Shaping a minibinder against a HAD-family acid phosphatase

The target is an acid phosphatase of the HAD superfamily, subfamily IIIB, from Burkholderiaceae, and the sequence used may be one domain of it. Its binding site poses an awkward chemical problem: it is built largely from loops, where aspartates, arginines and exposed backbone lie close to aromatic and aliphatic side chains. A helical binder of 82 residues has to cover this mixed surface while making up for the water it strips from the polar groups. All structures and effects described here are computed predictions, evaluated at the interface, and none is measured.

Target sequence: MKVIFLDIDGVLNSRRTCIAHNGYPHGFTPDQMKMFDHAAIGLVRDVCRGSGAVIVLSSSWRTLHAAEEVAEALDLPVIDRTPSLAGNRGQEIAAWLAEHPSVQVYAIVDDNSDMLESQRAHFVQTSEEEGLSYSDYVAIKRILNGEDAGHSRKALFWEEA

Starting binder: MSIEEYFEEIEKLLEKIKEEKKEGNEKKVKEFFEKLLKVVVEALEVRDLTDEEISQVQYFARKALDNVDEELGKEAKEILFN

Backbone model:
């Protein structure tokens, strides 16, 4: 299967959507839903439909909301969430992958650079100011087609444990 | 203390958490995270906060949760989001 490890803050919301909507969303009531970046959500949805990829939440939202709640609210194929570990987000993603050997290809979408060196080619770093861009969406599609199309700015990469 | 001063303090603590996490200093990560939680609670008690200011504090709290394990994060969630 193909997987997107998806963050929410700085991906499906951003500094610019916060300015535009007078805040960041923190839930899924109608007023909260207005604060998401629906263009970004639409791009993620299009990638999932076109590639058959499913989503695993890597966001702190995964500790506040069930995967099923996020899936229903955003109309995205969210199937699971990474474990919460003391280490870095890359280690949490690696732990999930170790228990799911059927994953053929994956992408990581996150505005923070807290990933493992082995994940560099899979990592699409968004801008926390703008959220998921069209170029980020193109990179995700290429990664899910088996290309080393990751990009990051000042990525902090950690050694494998 | 003004809400802007709270934002500065929260951002400073968040950067300290990230720095100590990078260096593997779990005790200091916990210490700074607990300080951050106290500052967040105080910031949410500031009078006449706008919805944007509240959402910014909550956003910082979620960013801080990215840096702690499930056990420490569970305690914080009950304080921050109940």
């Amino acid at each position: 299967m193909k997987v997107i490890f998806l963050d929410i803050d700085g991906v499906l919301n951003s500094r610019r959507t916060c300015i535009a909507h007078n805040g960041y969303p923190h839930g899924f009531t109608p007023d909260q839903m207005k604060m998401f970046d629906h263009a970004a959500i639409g791009l993620v949805r299009d990638v999932c439909r076109g590639s058959g990829a499913v989503i695993v939440l890597s966001s702190s939202w995964r500790t506040l909301h069930a995967a099923e709640e996020v899936a229903e609210a955003l109309d995205l194929p969210v199937i699971d969430r990474t474990p919460s570990l003391a280490g870095n987000r890359g280690q949490e993603i690696a732990a999930w992958l170790a228990e799911h050997p059927s994953v053929q290809v994956y992408a990581i979408v996150d505005d923070n650079s807290d990933m493992l060196e082995s994940q560099r080619a899979h990592f699409v770093q968004t801008s926390e100011e703008e959220g998921l861009s069209y170029s980020d969406y193109v990179a995700i599609k290429r990664i899910l087609n088996g290309e080393d199309a990751g990009h990051s700015r000042k990525a902090l990469f950690w050694e494998e444990a | 203390m003004s809400i802007e001063e709270y934002f500065e303090e929260i951002e400073k603590l968040l950067e300290k958490i990230k720095e100590e996490k990078k260096e593997g200093n779990e005790k200091k990560v916990k210490e700074f995270f607990e300080k951050l939680l106290k500052v967040v609670v105080e910031a949410l008690e500031v009078r006449d906060l706008t919805d944007e200011e509240i959402s910014q504090v909550q956003y910082f709290a979620r960013k801080a949760l990215d840096n702690v394990d499930e056990e420490l994060g569970k305690e914080a969630k009950e304080i921050l989001f109940n």

Each step applies one or more swaps to the reference, meaning the best design so far, which is initially the starting binder. Swaps always refer to binder positions.

Step 1. R62S/F81V is predicted to be severely damaging, and the reference stands. In the starting binder, Arg62 on helix 3 forms a salt bridge with target Asp9, hydrogen-bonds with target Pro25 and Ser60 through backbone groups, and lies against target Trp61 and Leu64. Binder Phe81, in the terminal loop, also touches that leucine. With both side chains shortened, the binder cannot be placed reliably. Serine has neither the reach nor the charge of arginine, a likely cause, though the loss of the phenyl ring may contribute.

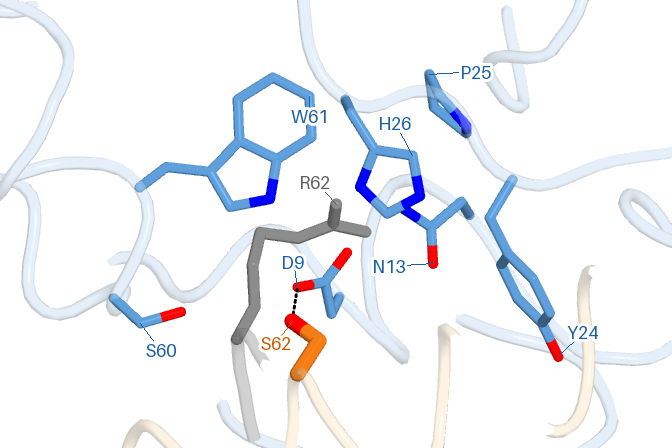
R62S near target Asp9, Pro25, Ser60 and Trp61, with the old side chain in gray, the new one in orange and target residues in blue. Throughout, dashed lines are the polar contacts of just the one model drawn; a bond that most other predictions lack is treated as absent in the text.

Step 2. E26Q/E52F is superior by the score and becomes the reference. On helix 3, binder Glu52 touches only target Asn22, whereas Phe52 also reaches Cys18. Position 26, on helix 2, merely grazes target Ala86 before and after. Elsewhere, binder Asp69 picks up target Leu85, and binder Glu70 gains a backbone-to-backbone hydrogen bond with target Ser84. A ring covering a nonpolar cysteine is a plausible source of the gain, but the two swaps are not separated.

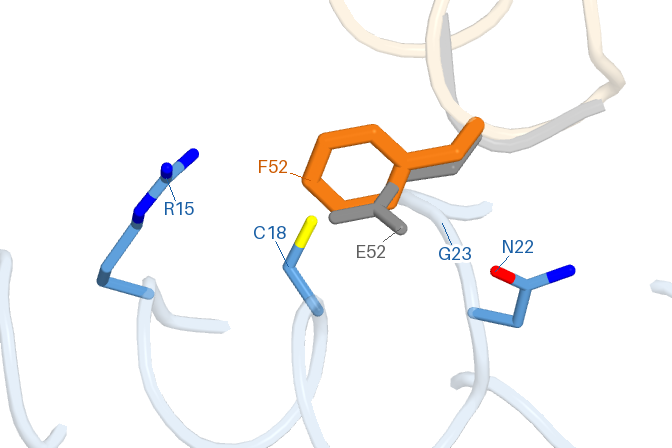
E52F beside target Arg15, Cys18, Asn22 and Gly23.

Step 3. D69E/K77Q is predicted to be damaging and is dropped. Binder Asp69, in the loop before helix 4, rests against target Leu85 and Ala86; the longer glutamate keeps only Ala86. On helix 4, Gln77 still touches target Leu64 and hydrogen-bonds to Thr63, but loses the lysine's packing against that threonine and its bond to the backbone there. The backbone bond from binder Glu70 to target Ser84 also disappears. Even conservative swaps seem able to loosen this edge of the interface.

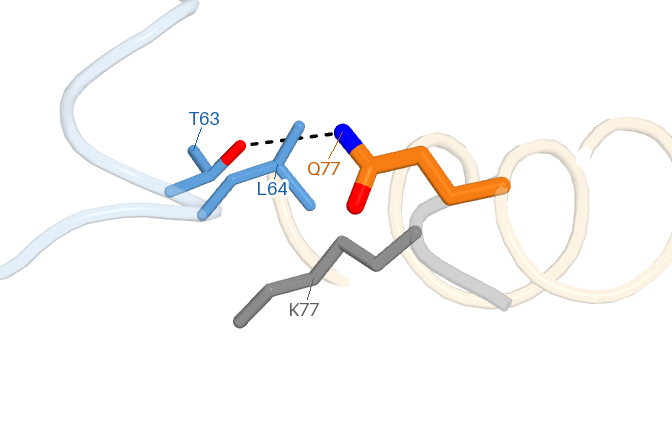
K77Q next to target Thr63 and Leu64.

Step 4. Q58L is predicted to be strongly advantageous and is carried forward. Both glutamine and leucine at this helix 3 position lie against target His26, so the partner is unchanged while the chemistry differs. Leucine probably offers the imidazole ring a better nonpolar surface, with no amide to desolvate. Binder Arg62 now meets His26 as well, and binder Gln26 settles against target Ala86. As the only swap, it takes the credit.

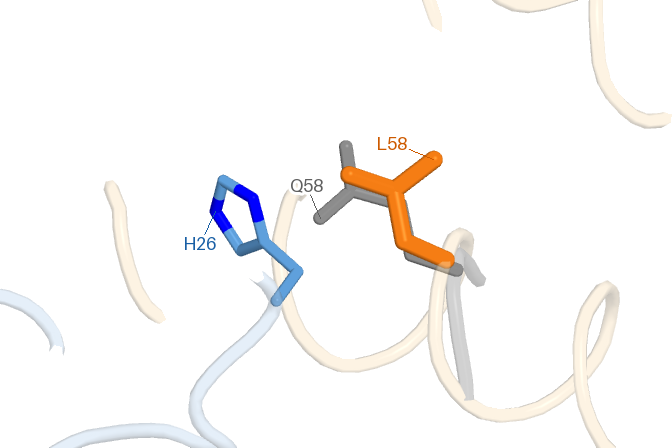
Q58L against target His26.

Step 5. With Q26K/F52E the design is inferior by the score, so neither swap is kept. Binder Lys26 only brushes target Ala86, where glutamine sat firmly. The restored Glu52 touches target Asn22 and Gly23 but gives up Cys18, and the backbone bond to target Ser84 is lost again. This agrees with step 2 in favoring phenylalanine at 52, although position 26 again changes alongside it.

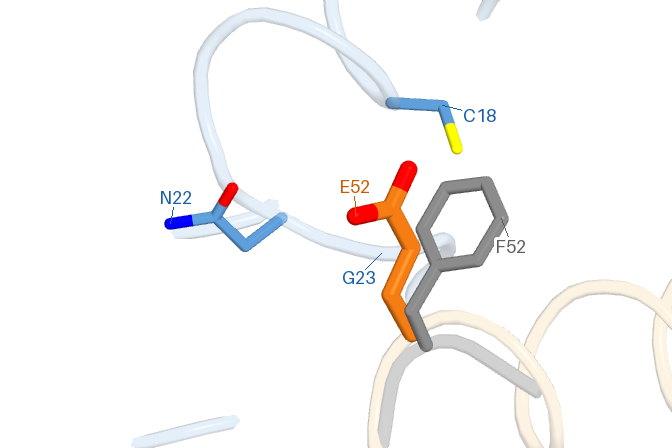
F52E near target Cys18, Asn22 and Gly23.

Step 6. L65I is predicted to be tolerated, scoring about level with the reference, which is retained. On helix 3, binder Leu65 touches target Leu64, while isoleucine meets Ser60 and Thr63 instead. The neighboring binder Asp66 gains a hydrogen bond to Ser60. One patch of contact appears to be traded for another of similar worth.

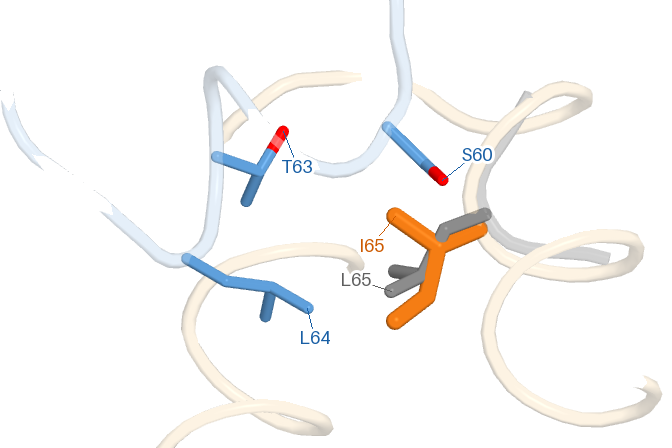
L65I among target Ser60, Thr63 and Leu64.

Step 7. Q56R/L58I/E70Q proves far inferior by the score and is set aside. Binder Gln56, on helix 3, skims target Arg15 and Tyr24; arginine keeps only the faint Tyr24 contact and may be repelled by Arg15. Ile58 still meets target His26, though its branch near the backbone could alter the fit. Gln70 touches target Ser84 without the backbone bond, and binder Arg62 and Leu65 both lose target Leu64. Any of the three swaps could be responsible.

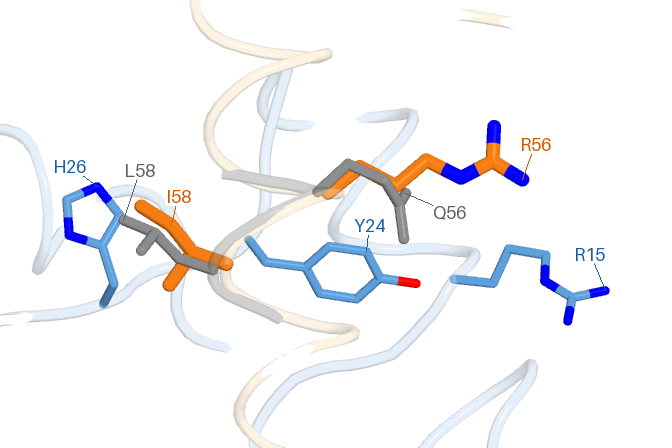
L58I and Q56R with target Arg15, Tyr24 and His26.

Step 8. R47F/L65M is predicted to be advantageous, and both swaps enter the reference. Binder position 47 sits in a loop and has no lasting contact with the target as either residue. Met65 spans target Thr63 and Leu64, whereas leucine and isoleucine each reached only one of the two, which suggests that a flexible, unbranched chain suits this spot. Binder Gln26 gains a hydrogen bond to the backbone of target Ala86, binder Asp66 gains one to target Ser60, and binder Gln56 closes on target Tyr24. Methionine is the more obvious contributor, but an indirect effect of Phe47 remains possible.

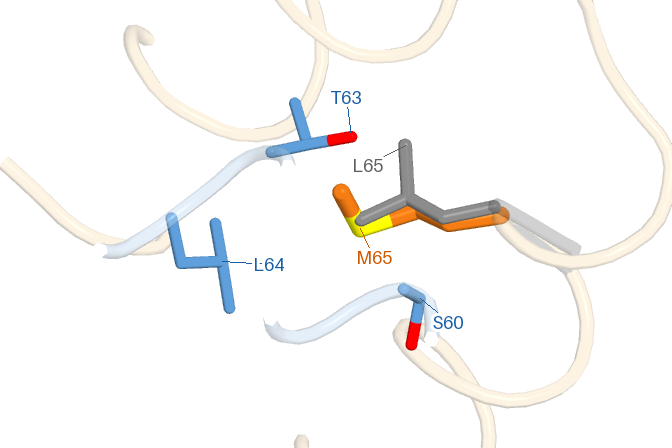
L65M beside target Ser60, Thr63 and Leu64.

Step 9. For S55K/R62L the prediction is severe damage, and the reference is unchanged. Binder Ser55, on helix 3, fits against target Gly23 and Tyr24 and hydrogen-bonds to the tyrosine's backbone, where a lysine may be too bulky. Leucine at 62 is nonpolar like the stem of arginine, but cannot pair with target Asp9 or donate a bond to the Pro25 backbone. As in step 1, no dependable binding arrangement emerges. Removal of binder Arg62 is common to both steps, though never tested alone.

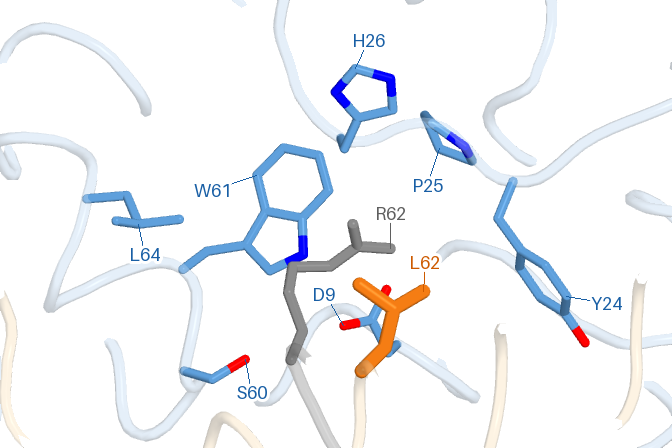
R62L surrounded by target Asp9, Pro25, His26, Ser60, Trp61 and Leu64.

Step 10. I3K/I54V is tolerated in the prediction, with essentially no change, and is not adopted. Binder positions 3, on helix 1, and 54, on helix 3, make no persistent contact with the target before or after, which fits the neutral outcome.

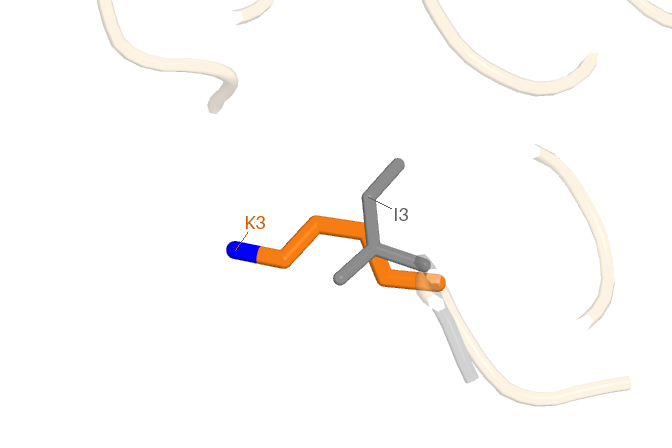
I3K, with no target residue close enough to be drawn.

Step 11. D51P comes out inferior by the score and is discarded. Neither residue at this binder position engages the target steadily, so contacts do not explain the result. Proline lacks a backbone NH and restricts the chain, and it might disturb helix 3 just ahead of Phe52.

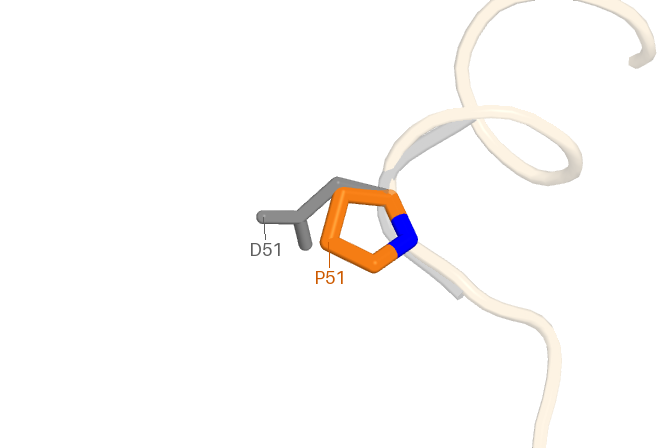
D51P, with no target residue near enough to appear.

Step 12. F52I/E70D is predicted to be damaging, leaving the reference in place. Binder Phe52 by now covers target Cys18, Asn22 and Gly23, while isoleucine reaches only the first two. Binder Glu70 has a salt bridge with target Arg81 and its backbone bond with Ser84; the shorter aspartate loses both and simply touches Ser84. Each swap preserves the general chemistry but reduces reach, and either may account for the decline.

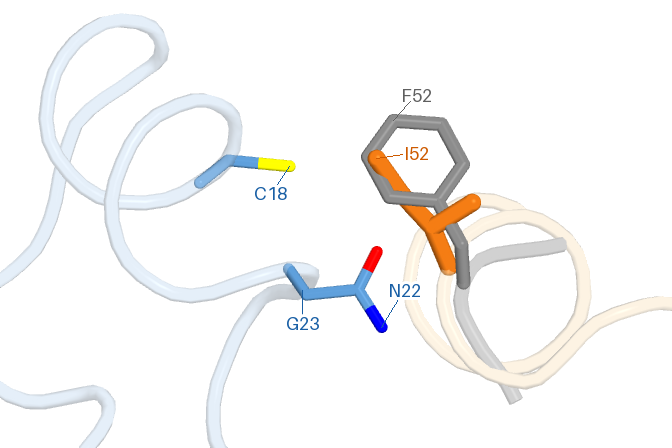
F52I near target Cys18, Asn22 and Gly23.

Step 13. By the score, Y59W/D69Y is greatly inferior, and it goes no further. Binder Tyr59, on helix 3, lies against target Asp9 and Tyr24 and hydrogen-bonds to Glu128. Tryptophan touches all three but bonds to Asn13 instead of Glu128. Tyr69 adds target Ser84 to the aspartate's partners, yet binder Glu70 loses its backbone bond there and binder Met65 loses target Thr63. The larger side chains may be gaining contacts at the expense of their neighbors' fit.

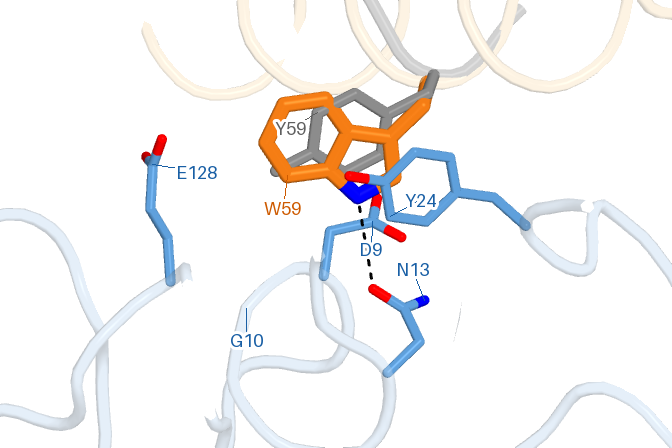
Y59W among target Asp9, Asn13, Tyr24 and Glu128.

Step 14. K63Q/D66W is predicted to be highly damaging and is not retained. On helix 3, binder Lys63 forms a salt bridge with target Asp111. Binder Asp66 forms another with target Arg89 and hydrogen-bonds to both the backbone and side chain of Ser60, despite the like charge of target Asp7 nearby. Gln63 is left grazing target Asp9, and Trp66 only leans on Ser60 and Arg89. Contacts made by binder Met65, Asp69 and Glu70 also fall away. Packing apparently cannot replace the two charge pairs, though their separate values are unknown.

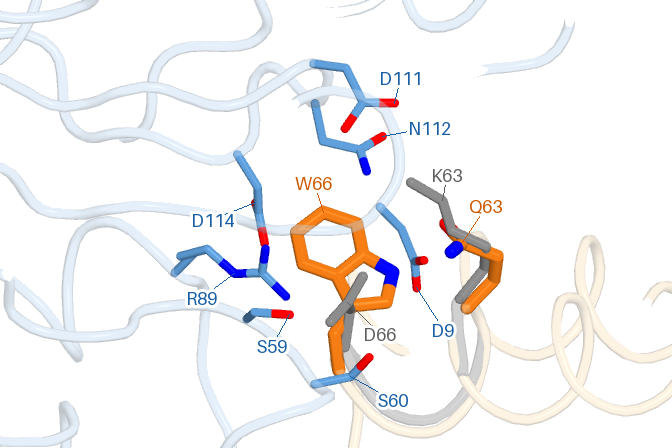
D66W and K63Q with target Asp9, Ser60, Arg89 and Asp111.

Step 15. E8K/V40S/Q56E is superior by the score, and all three swaps are carried forward. Binder positions 8 and 40, on helices 1 and 2, remain without any regular target partner. Glu56 keeps the glutamine's contact with target Tyr24 and adds a salt bridge with Arg15. That charge pair is the likeliest explanation, consistent with the poor showing of the Arg56 design in step 7, although neither step isolates the position.

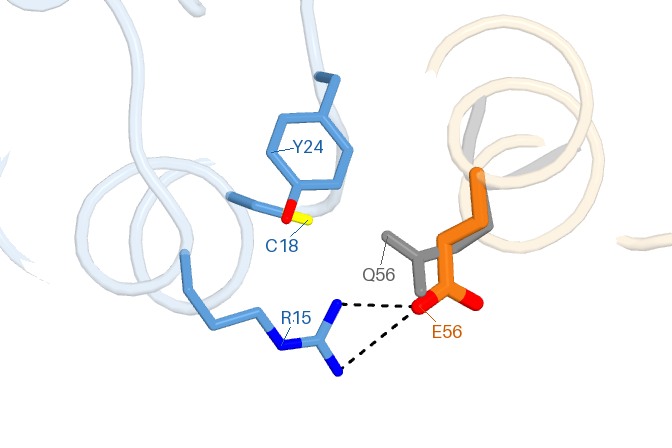
Q56E beside target Arg15, Cys18 and Tyr24.

Step 16. The predicted effect of D66F/D69N is very damaging, and the reference holds. Binder Phe66 lies against target Ser59, Ser60 and Arg62, but lacks the aspartate's hydrogen bonds and its salt bridge to target Arg89. Binder Asn69 loses hold of target Leu85 and Ala86. The binder shifts position, breaking the salt bridge from its Lys21 to target Asp114 and the contacts from its Gln26 to target Ala86. Together with step 14, this suggests that an aromatic ring is a poor substitute for the carboxylate at 66.

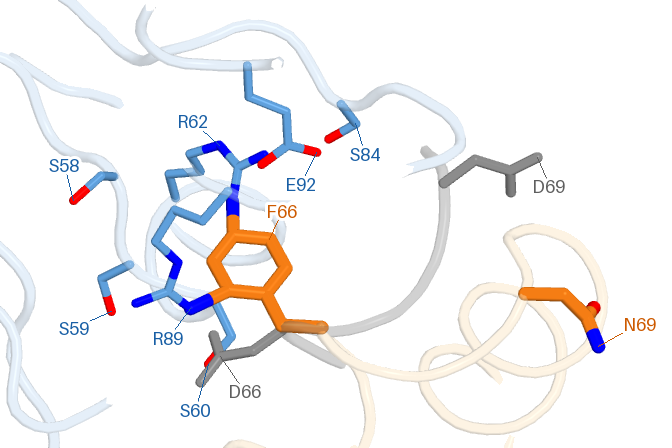
D66F and D69N near target Ser59, Ser60, Arg62, Ser84 and Arg89.

The best design is the reference from step 15, carrying E8K/E26Q/V40S/R47F/E52F/Q56E/Q58L/L65M. It is far superior to the starting binder by the score, and its interface is predicted with confidence.

Final binder: MSIEEYFKEIEKLLEKIKEEKKEGNQKKVKEFFEKLLKVSVEALEVFDLTDFEISEVLYFARKAMDNVDEELGKEAKEILFN

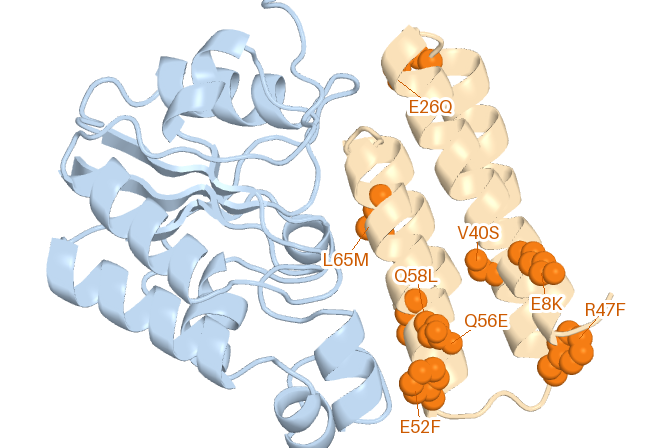
The final complex, with the target in pale blue, the binder in pale orange and side chains that differ from the start as orange spheres.

For this target, the predictions favor a binder whose helix 3 matches the site's charges: Arg62 facing target Asp9, Lys63 facing Asp111, Asp66 facing Arg89 and Ser60, and Glu56 facing Arg15. Around these they favor fitted nonpolar side chains, most clearly Leu58 against target His26. With less certainty, because the swaps came in groups, they also favor Phe52 over target Cys18 and Met65 across target Thr63 and Leu64. The small Ser55 and the aromatic Tyr59 appear well suited to target Tyr24. At the edge, binder Gln26, Asp69 and Glu70 hold the target loop from Ser84 to Ala86, while binder Lys21 pairs with target Asp114, a contact no swap tests directly.

The predictions argue against removing the binder's Arg62, trading its paired charges for neutral or aromatic groups, placing a positive charge near target Arg15, and putting proline at 51. They also give no support to enlarging positions 59 and 69 for extra contact, since a better design here seems to need side chains that fit without displacing the polar bonds around them.